Biochemist: What stands out on this target, the Sin3 histone deacetylase corepressor complex component SDS3 from a mollusc, is a lysine in a helical stretch with an arginine two positions further on. The binder is an antibody Fv, with heavy chain H: and light chain L:, and residues are counted sequentially along each chain. Here are the sequences.
Target: MDDLRIINKVSGKPVTKKVNPPPPPPIEPTVAEAKIDDGRLYYDKRWFHRNQPVFVESKDLGKVSGVITAIGTQEIWVRKVSDNYKLRIYVSQLQKGRYIIRRRQV
Starting design: VH: EVKLEESGGGLVQPGGSMKLSCAASGFKFRKNIMDWVRQSPEKGLEWVAEILPKSRNYAIHYAESVKGRFTVSRDDSKSSVYLQMNSLRAEDTGIYYCSGGLYDYWGQGTLVTVSA VL: QVVLTQSPGIMSASPGEKVTITCSASSSVPEVYWFQQKPGTSPKLWIYSTSTLASGVPARFRGSGSGTSYSLTISRMEAEDAATYYCQQDDSTTQTFGGGTKLEIK

This is the structural model for those sequences.
Amino acid sequence: MDDLRIINKVSGKPVTKKVNPPPPPPIEPTVAEAKIDDGRLYYDKRWFHRNQPVFVESKDLGKVSGVITAIGTQEIWVRKVSDNYKLRIYVSQLQKGRYIIRRRQV
Amino acid sequence: EVKLEESGGGLVQPGGSMKLSCAASGFKFRKNIMDWVRQSPEKGLEWVAEILPKSRNYAIHYAESVKGRFTVSRDDSKSSVYLQMNSLRAEDTGIYYCSGGLYDYWGQGTLVTVSA
Amino acid sequence: QVVLTQSPGIMSASPGEKVTITCSASSSVPEVYWFQQKPGTSPKLWIYSTSTLASGVPARFRGSGSGTSYSLTISRMEAEDAATYYCQQDDSTTQTFGGGTKLEIK
Repeated sequence: MDDLRIINKVSGKPVTKKVNPPPPPPIEPTVAEAKIDDGRLYYDKRWFHRNQPVFVESKDLGKVSGVITAIGTQEIWVRKVSDNYKLRIYVSQLQKGRYIIRRRQV
Repeated sequence: EVKLEESGGGLVQPGGSMKLSCAASGFKFRKNIMDWVRQSPEKGLEWVAEILPKSRNYAIHYAESVKGRFTVSRDDSKSSVYLQMNSLRAEDTGIYYCSGGLYDYWGQGTLVTVSA
Repeated sequence: QVVLTQSPGIMSASPGEKVTITCSASSSVPEVYWFQQKPGTSPKLWIYSTSTLASGVPARFRGSGSGTSYSLTISRMEAEDAATYYCQQDDSTTQTFGGGTKLEIK
């Protein structure tokens, strides 16, 4: 069943002209306060809770959609919507701006 | 074009003092963490200090080996970061780099030699 | 503070050989960063977030690892890869570098 999807995509050389997607815009630096208190994350003047829909940004991920599934003492877990991969983000990474988190409307 | 340029290095006797400067341009200095990193043949790369931007109240962290002797500061209006080094020791000898943007940007370094 | 131990301290490789450099942390860290430095030049960020190649870094480089064990691998050594490589970690208050690995071409 799944193998038939691949046959339609790739059977030989690319036939069309090469289309390069534009590079993503540079991520603006955000070095903001981050802390966990009483099972909630404070980040960049906002509180976040378990089950909060978010966008997560980083140099290696770009911008991805997710949901906070857990808030520990020094880290949070975010499930990526696209593939259900579990992403662990440490408060220390947020404090240095290595990850940026924003609320996401669903 | 991003530029970081360190200055102020030279020869100094043990127990002496020296102030390094780093002038930055070509990036949003006010938004970035700035770091000092030094290098010697004996120890390789060694982180010295960092200073966070205004959004983090200019918080400062030092390597234990320099705490109490070195003071990092920044002047956002001049896009500059400074390292005041006091009570210098032979083990402080090395090339001192200014770096920004979580190490995206590096200066060419300034040599500090602490020798009698 | 977290101590990073690199191995080997120095090594040689012939063109085309696979090279593996390791970085061991005294306690678990979220990720490591790798830097390349050639004599007379400033260090360059080479691999960030454990596995993401910095811009302009050849695809023959790979970063991997988790917890306390990390590595940088070159699939096929080239002469231009001769340099000293450092791993680094950042726990938000203290940063540490490994002792470096000097990689030479035979």
That lysine is K96 and the arginine is R98. How does the starting design meet them?

Structural biologist: Acids do much of the work: H:E50 and L:D90 form salt bridges with target K96, and L:D90 also reaches R98. H:I33, H:P53 and H:R56 pack on V31, in the target's E28 to E33 loop. On the other flank, H:D104 pairs with target K59. All of this, structures and binding verdicts alike, is computed from a modelled interface, not measured.

Biochemist: Trial 1 pairs H:K31R in CDR-H1 with H:L102V in CDR-H3. What happens?

Structural biologist: Predicted affinity is much lower, so the starting design stays the current lead. There, H:K31 packs on target P29 and H:L102 on K96 and R98. The model finds no reliable placement for the variant, so its contacts can't be read. Valine's smaller side chain may fill less space over K96 and R98, but the trial doesn't separate the two edits.

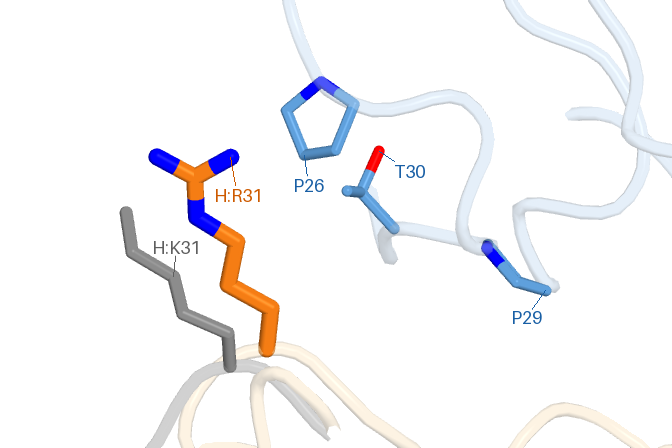
H:K31R, with target P26, P29 and T30. Throughout, dashed lines are the polar contacts of just the one model drawn; the text goes by what most predictions agree on, which may be fewer bonds.

Biochemist: Trial 2 keeps H:K31R but joins it to L:T52N in CDR-L2. Does that differ?

Structural biologist: Yes, predicted affinity is essentially unchanged, and the current lead stays. H:R31 trades packing on target P29 for a salt bridge with E28, while L:N52 still packs on D60 as the threonine did. H:L102 loses its packing on K96, which may offset the new charge pair.

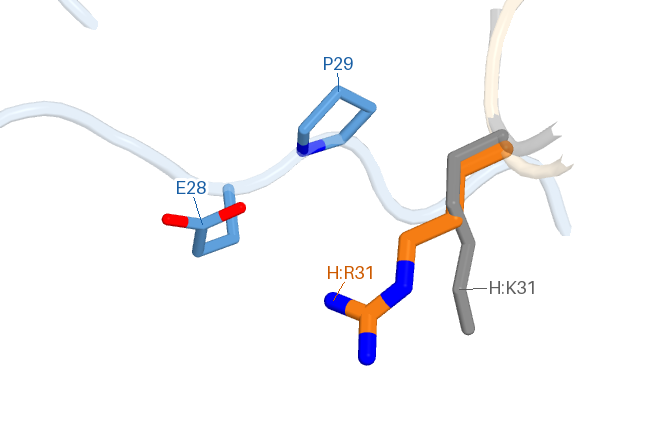
H:K31R, with target E28 and P29.

Biochemist: In trial 3, H:K31R comes with H:G101Y in CDR-H3. How does that pair fare?

Structural biologist: It is a much poorer predicted binder, and the current lead is kept. H:G101 only grazes target K59, and the variant has no dependable pose to show what the tyrosine does. Since H:K31R is tolerated in trial 2, the bulky tyrosine is the likelier problem, though that is an inference.

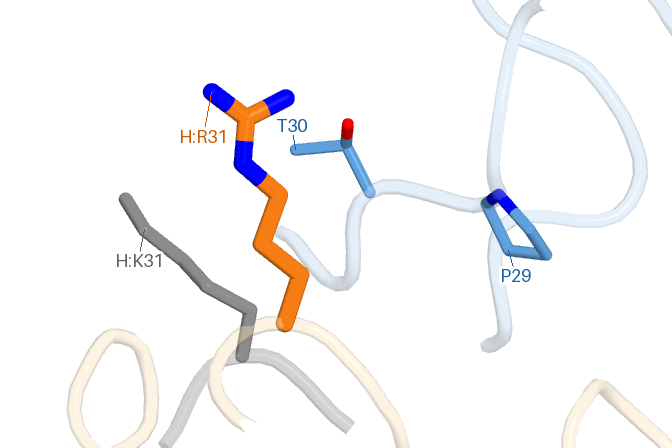
H:K31R, with target P29 and T30.

Biochemist: Trial 4 makes H:P53A in CDR-H2 and L:S49T in CDR-L2. What is the verdict?

Structural biologist: The predicted effect is strongly negative; neither edit is carried forward. H:P53 packs on target V31, and alanine offers less surface for that. L:S49 has no steady contact to lose. The variant's own pose is unreliable, so the blame can't be assigned firmly.

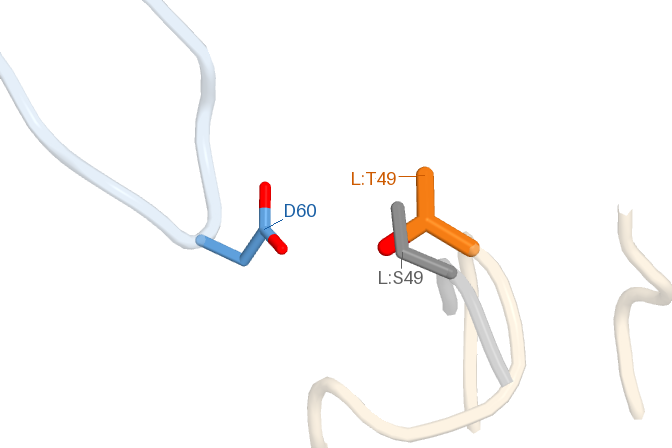
L:S49T laid onto the earlier design's pose, with target D60.

Biochemist: Trial 5 combines H:S55I in CDR-H2 with L:E31H in CDR-L1. Better or worse?

Structural biologist: Much worse: it is expected to reduce affinity sharply, and the lead stands. H:S55 hydrogen-bonds to the backbone of target V31, and L:E31 to the side chain of Q93. Isoleucine's side chain cannot hydrogen-bond, and histidine gives up glutamate's negative charge near R98. Either could hurt, and no trustworthy pose settles which.

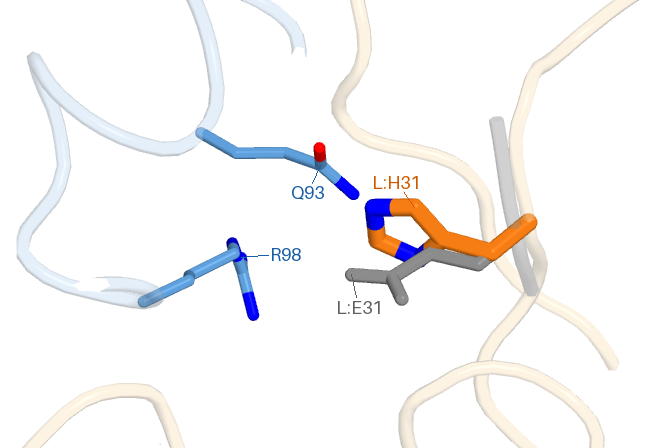
L:E31H laid onto the earlier design's pose, with target Q93 and R98.

Biochemist: Trial 6 has H:N32Q in CDR-H1 and L:P30I in CDR-L1. And here?

Structural biologist: It is expected to be a far weaker binder, so the lead is unchanged. Yet the edited positions look much as before: H:Q32 lightly touches target E28 and P29, and L:I30 still packs on Y90. The visible loss is nearby, where L:S92 gives up its contacts with S92 and Q95. That seems too little to explain so large a drop.

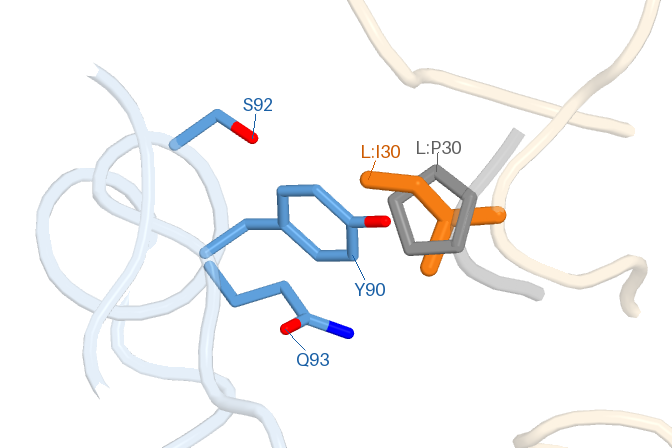
L:P30I, with target Y90, S92 and Q93.

Biochemist: Trial 7 brings H:G101H in CDR-H3 and L:D90Y in CDR-L3. What does removing that acid do?

Structural biologist: Overall, the prediction barely moves, and the lead stays. L:Y90 still packs on target K96 but loses the salt bridges to K96 and R98. Meanwhile H:H101 packs on P29 and bonds to the backbone of I27, and L:E31 gains a salt bridge with R98. These gains may balance the lost charge pairs, so the result doesn't show that L:D90 is dispensable alone.

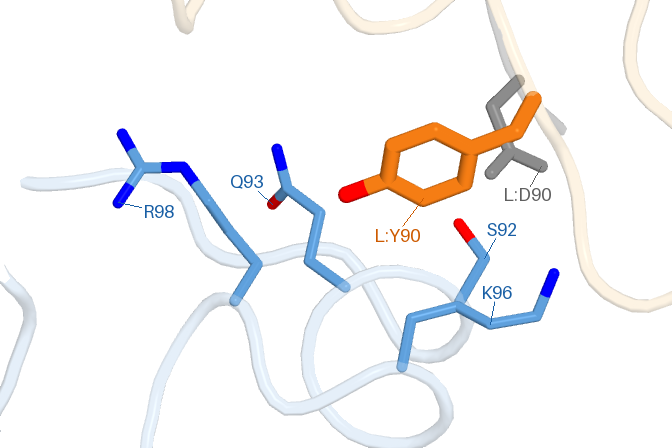
L:D90Y, with target S92, Q93, K96 and R98.

Biochemist: Trial 8 pairs H:D104E in CDR-H3 with L:E31S in CDR-L1. Its outcome?

Structural biologist: Predicted affinity falls steeply; both edits are dropped. H:D104 holds a salt bridge with target K59, and glutamate keeps the charge on a longer side chain. L:E31 bonds to Q93, and serine is shorter and uncharged. Either change may matter, but the variant has no clear pose.

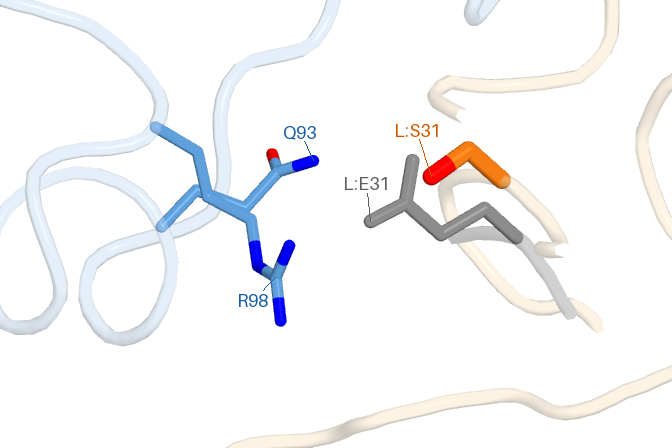
L:E31S, with target Q93 and R98.

Biochemist: Trial 9 stays on the light chain, with L:Y33D in CDR-L1 and L:S49K in CDR-L2. How do they do?

Structural biologist: Together they make a better predicted binder, and both carry forward into a new current lead. L:Y33 packed on and hydrogen-bonded to target R98; L:D33 makes a salt bridge with it instead. L:K49, where serine had no steady contact, pairs with D60 and also reaches S58 and Y99. Opposite charges now meet at both positions, a plausible reason for the gain, though the edits aren't separated.

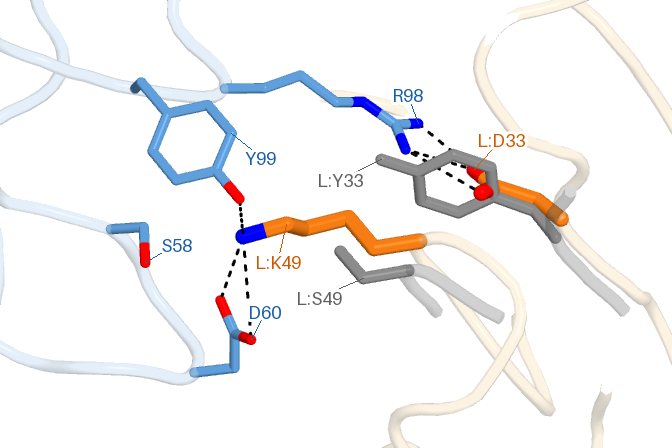
L:Y33D and L:S49K, with target S58, D60, R98 and Y99.

Biochemist: On that lead, trial 10 tries H:L102F in CDR-H3 with L:D90E in CDR-L3. Where does it land?

Structural biologist: Well below the lead, by prediction, so the lead holds. Locally little is lost: H:F102 still packs on target R98, and L:E90 keeps its salt bridge with K96 and adds one with R98. But the whole pose shifts, and H:I33 and H:P53 come off V31 while H:K28 leaves E28. Phenylalanine's extra bulk may contribute to that shift.

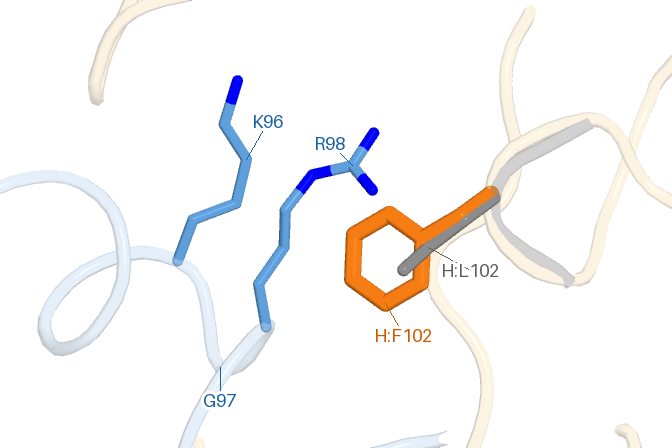
H:L102F, the old binder laid onto the new pose, with target K96, G97 and R98.

Biochemist: Trial 11 changes two CDR-H2 neighbours, H:S55Y and H:R56V. What follows?

Structural biologist: A markedly negative predicted effect, and no change of lead. H:R56 packs on target V31, A32 and E33 and bonds to the backbone of Q95. Valine is shorter and cannot make that bond, while H:Y55 puts a large ring where a serine bonded to V31's backbone. With no firm pose, their shares stay unknown.

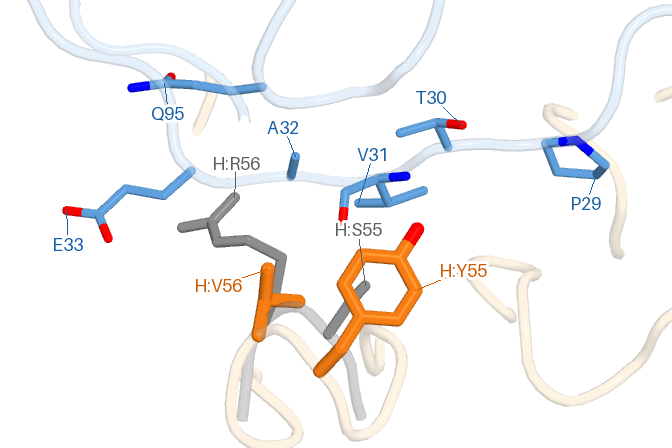
H:S55Y and H:R56V laid onto the earlier design's pose, with target P29, T30, V31, A32, E33 and Q95.

Biochemist: Trial 12 returns to that loop with H:S55K and H:N57D. Does the lysine behave differently?

Structural biologist: It does; the pair is expected to enhance affinity, and both edits join the new current lead. H:K55 gives up serine's bond to the V31 backbone but packs on target A32 and forms a salt bridge with D44. H:N57 touches nothing steadily, before or after. H:K31 also gains a salt bridge with E28. The new charge pairs probably help, although H:N57D isn't tested alone.

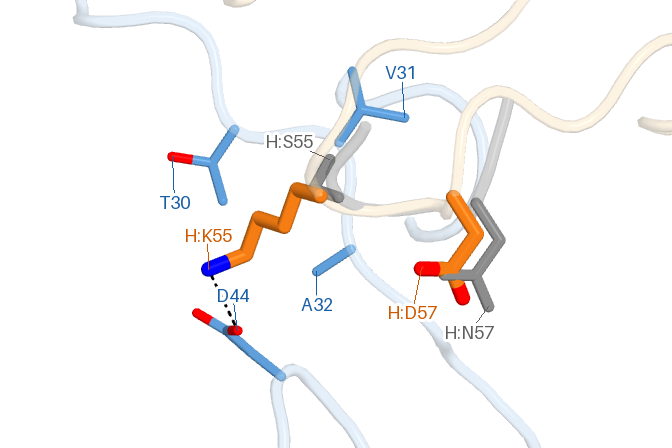
H:S55K and H:N57D, with target T30, V31, A32 and D44.

Biochemist: Trial 13 puts H:K31R and H:L102V, the trial 1 pair, on this lead. Same story?

Structural biologist: Again a poorer predicted binder, though the drop is less severe, and the lead stays. H:K31's salt bridge with target E28 and packing on P29 shrink to light touches on P29 and V31. H:V102 only skims K96 and R98, where leucine packed on R98. Valine's smaller size fits that loss.

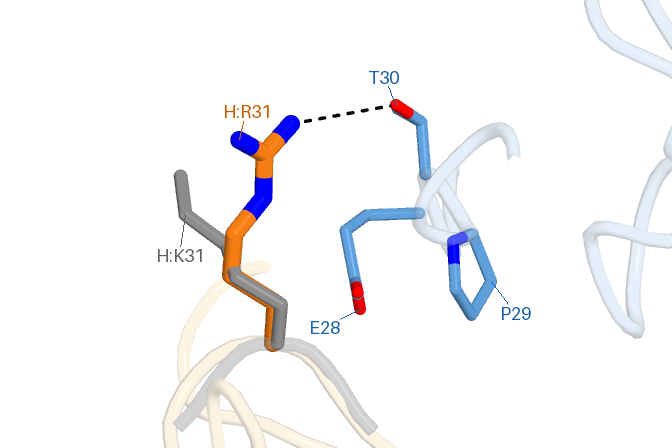
H:K31R, with target E28, P29 and T30.

Biochemist: Trial 14 makes L:P30S and L:D33Y, both in CDR-L1, the second restoring the original tyrosine. What results?

Structural biologist: Predicted affinity is far lower, so L:P30 and L:D33 remain. L:P30 packs on target Y90, and serine is smaller and more polar. L:D33 holds a salt bridge with R98 that tyrosine, being neutral, cannot make. The pose is unresolved, so the two losses can't be weighed.

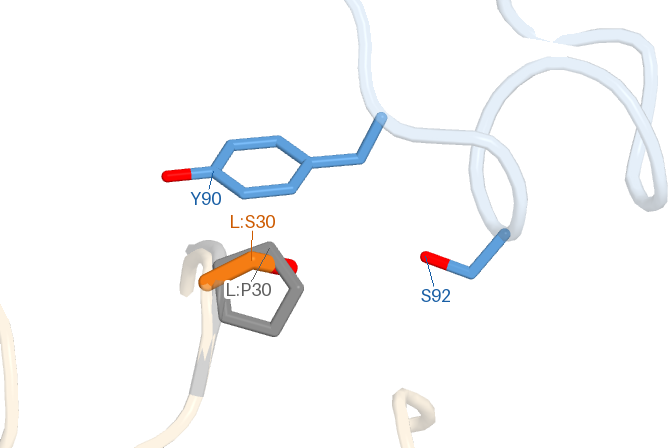
L:P30S laid onto the earlier design's pose, with target Y90 and S92.

Biochemist: Trial 15 trims the heavy chain with H:N32G in CDR-H1 and H:E50N in CDR-H2. Is that tolerated?

Structural biologist: Not well; it is expected to reduce affinity, and the lead is retained. H:N32 loses its packing on target P29, and H:N50, now neutral, no longer pairs with K96. H:K31 also lets go of E28 and P29. A new salt bridge from L:E31 to K96 apparently doesn't compensate.

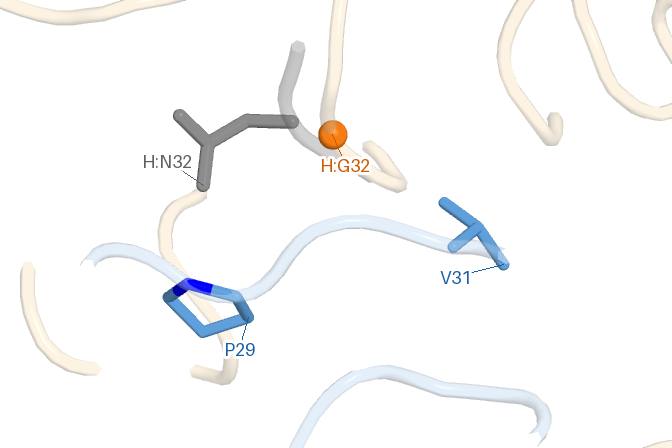
H:N32G, with target P29 and V31.

Biochemist: Trial 16 takes H:N32H in CDR-H1 together with L:T52N in CDR-L2. And the prediction?

Structural biologist: Higher predicted affinity, and both edits enter a new current lead. The contacts hardly say why: H:H32 packs on target P29 as asparagine did, and L:N52 packs on D60 as threonine did. Histidine's ring may suit the proline better, but that is only a guess.

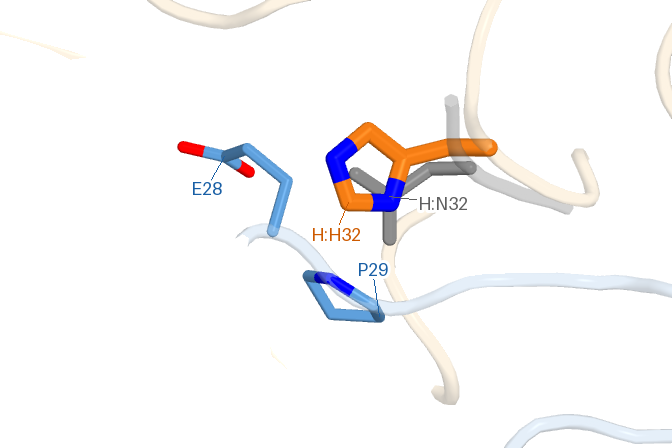
H:N32H, with target E28 and P29.

Biochemist: Trial 17 changes L:K49Y in CDR-L2 and L:D90E in CDR-L3. Where does that leave us?

Structural biologist: With the same lead, since this is a far weaker predicted binder. L:K49 pairs with target D60, packs on R98 and Y99, and bonds to Y99; tyrosine lacks the positive charge for D60. L:D90 pairs with K96, and glutamate keeps that charge but is longer. No reliable pose shows which edit costs more.

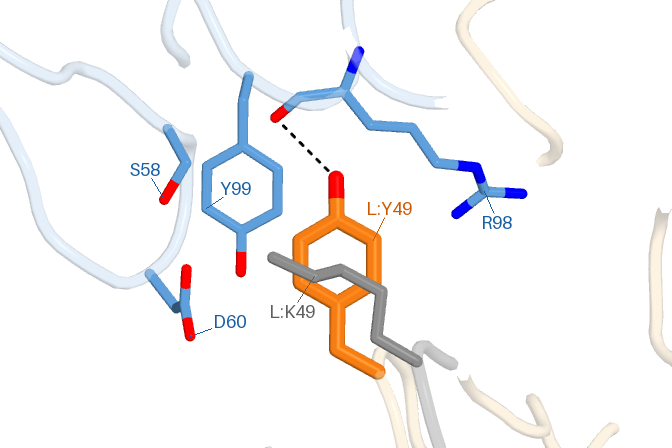
L:K49Y, with target S58, D60, R98 and Y99.

Biochemist: That was the last trial, so the lead from trial 16 is the overall best. What does it contain?

Structural biologist: It carries H:N32H, H:S55K, H:N57D, L:Y33D, L:S49K and L:T52N, and is predicted to bind far better than the start.
Final design: VH: EVKLEESGGGLVQPGGSMKLSCAASGFKFRKHIMDWVRQSPEKGLEWVAEILPKKRDYAIHYAESVKGRFTVSRDDSKSSVYLQMNSLRAEDTGIYYCSGGLYDYWGQGTLVTVSA VL: QVVLTQSPGIMSASPGEKVTITCSASSSVPEVDWFQQKPGTSPKLWIYKTSNLASGVPARFRGSGSGTSYSLTISRMEAEDAATYYCQQDDSTTQTFGGGTKLEIK

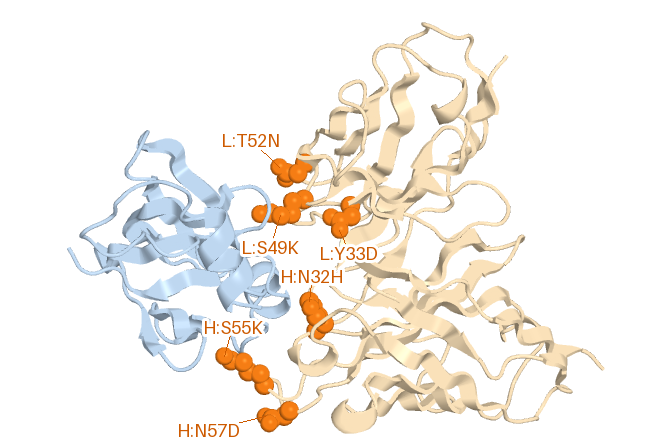
The whole final complex, target pale blue and binder pale orange, with side chains that differ from the start as orange spheres.

Biochemist: So what does this target want from a binder?

Structural biologist: The predictions favor acids facing its basic patch: H:E50 and L:D90 at K96, L:E31 and L:D33 at R98, and H:D104 at K59. They favor lysines facing its acids, L:K49 at D60 and H:K55 at D44. Around V31, H:I33, H:L52 and H:P53 supply nonpolar packing, joined by the longer H:R56. H:L102 is best left as leucine, since both valine and phenylalanine come with losses, and L:P30 is best kept against Y90.

Biochemist: And what should be avoided?

Structural biologist: Isoleucine or tyrosine at H:55, tyrosine at H:101, and neutral replacements for the paired acids. L:D90Y is the exception, holding level only alongside H:G101H. Even L:D90E, which keeps the charge, falls in both its trials. Nearly all these edits came in pairs, so each is a lead for single-edit tests, and whether any design really binds remains unknown.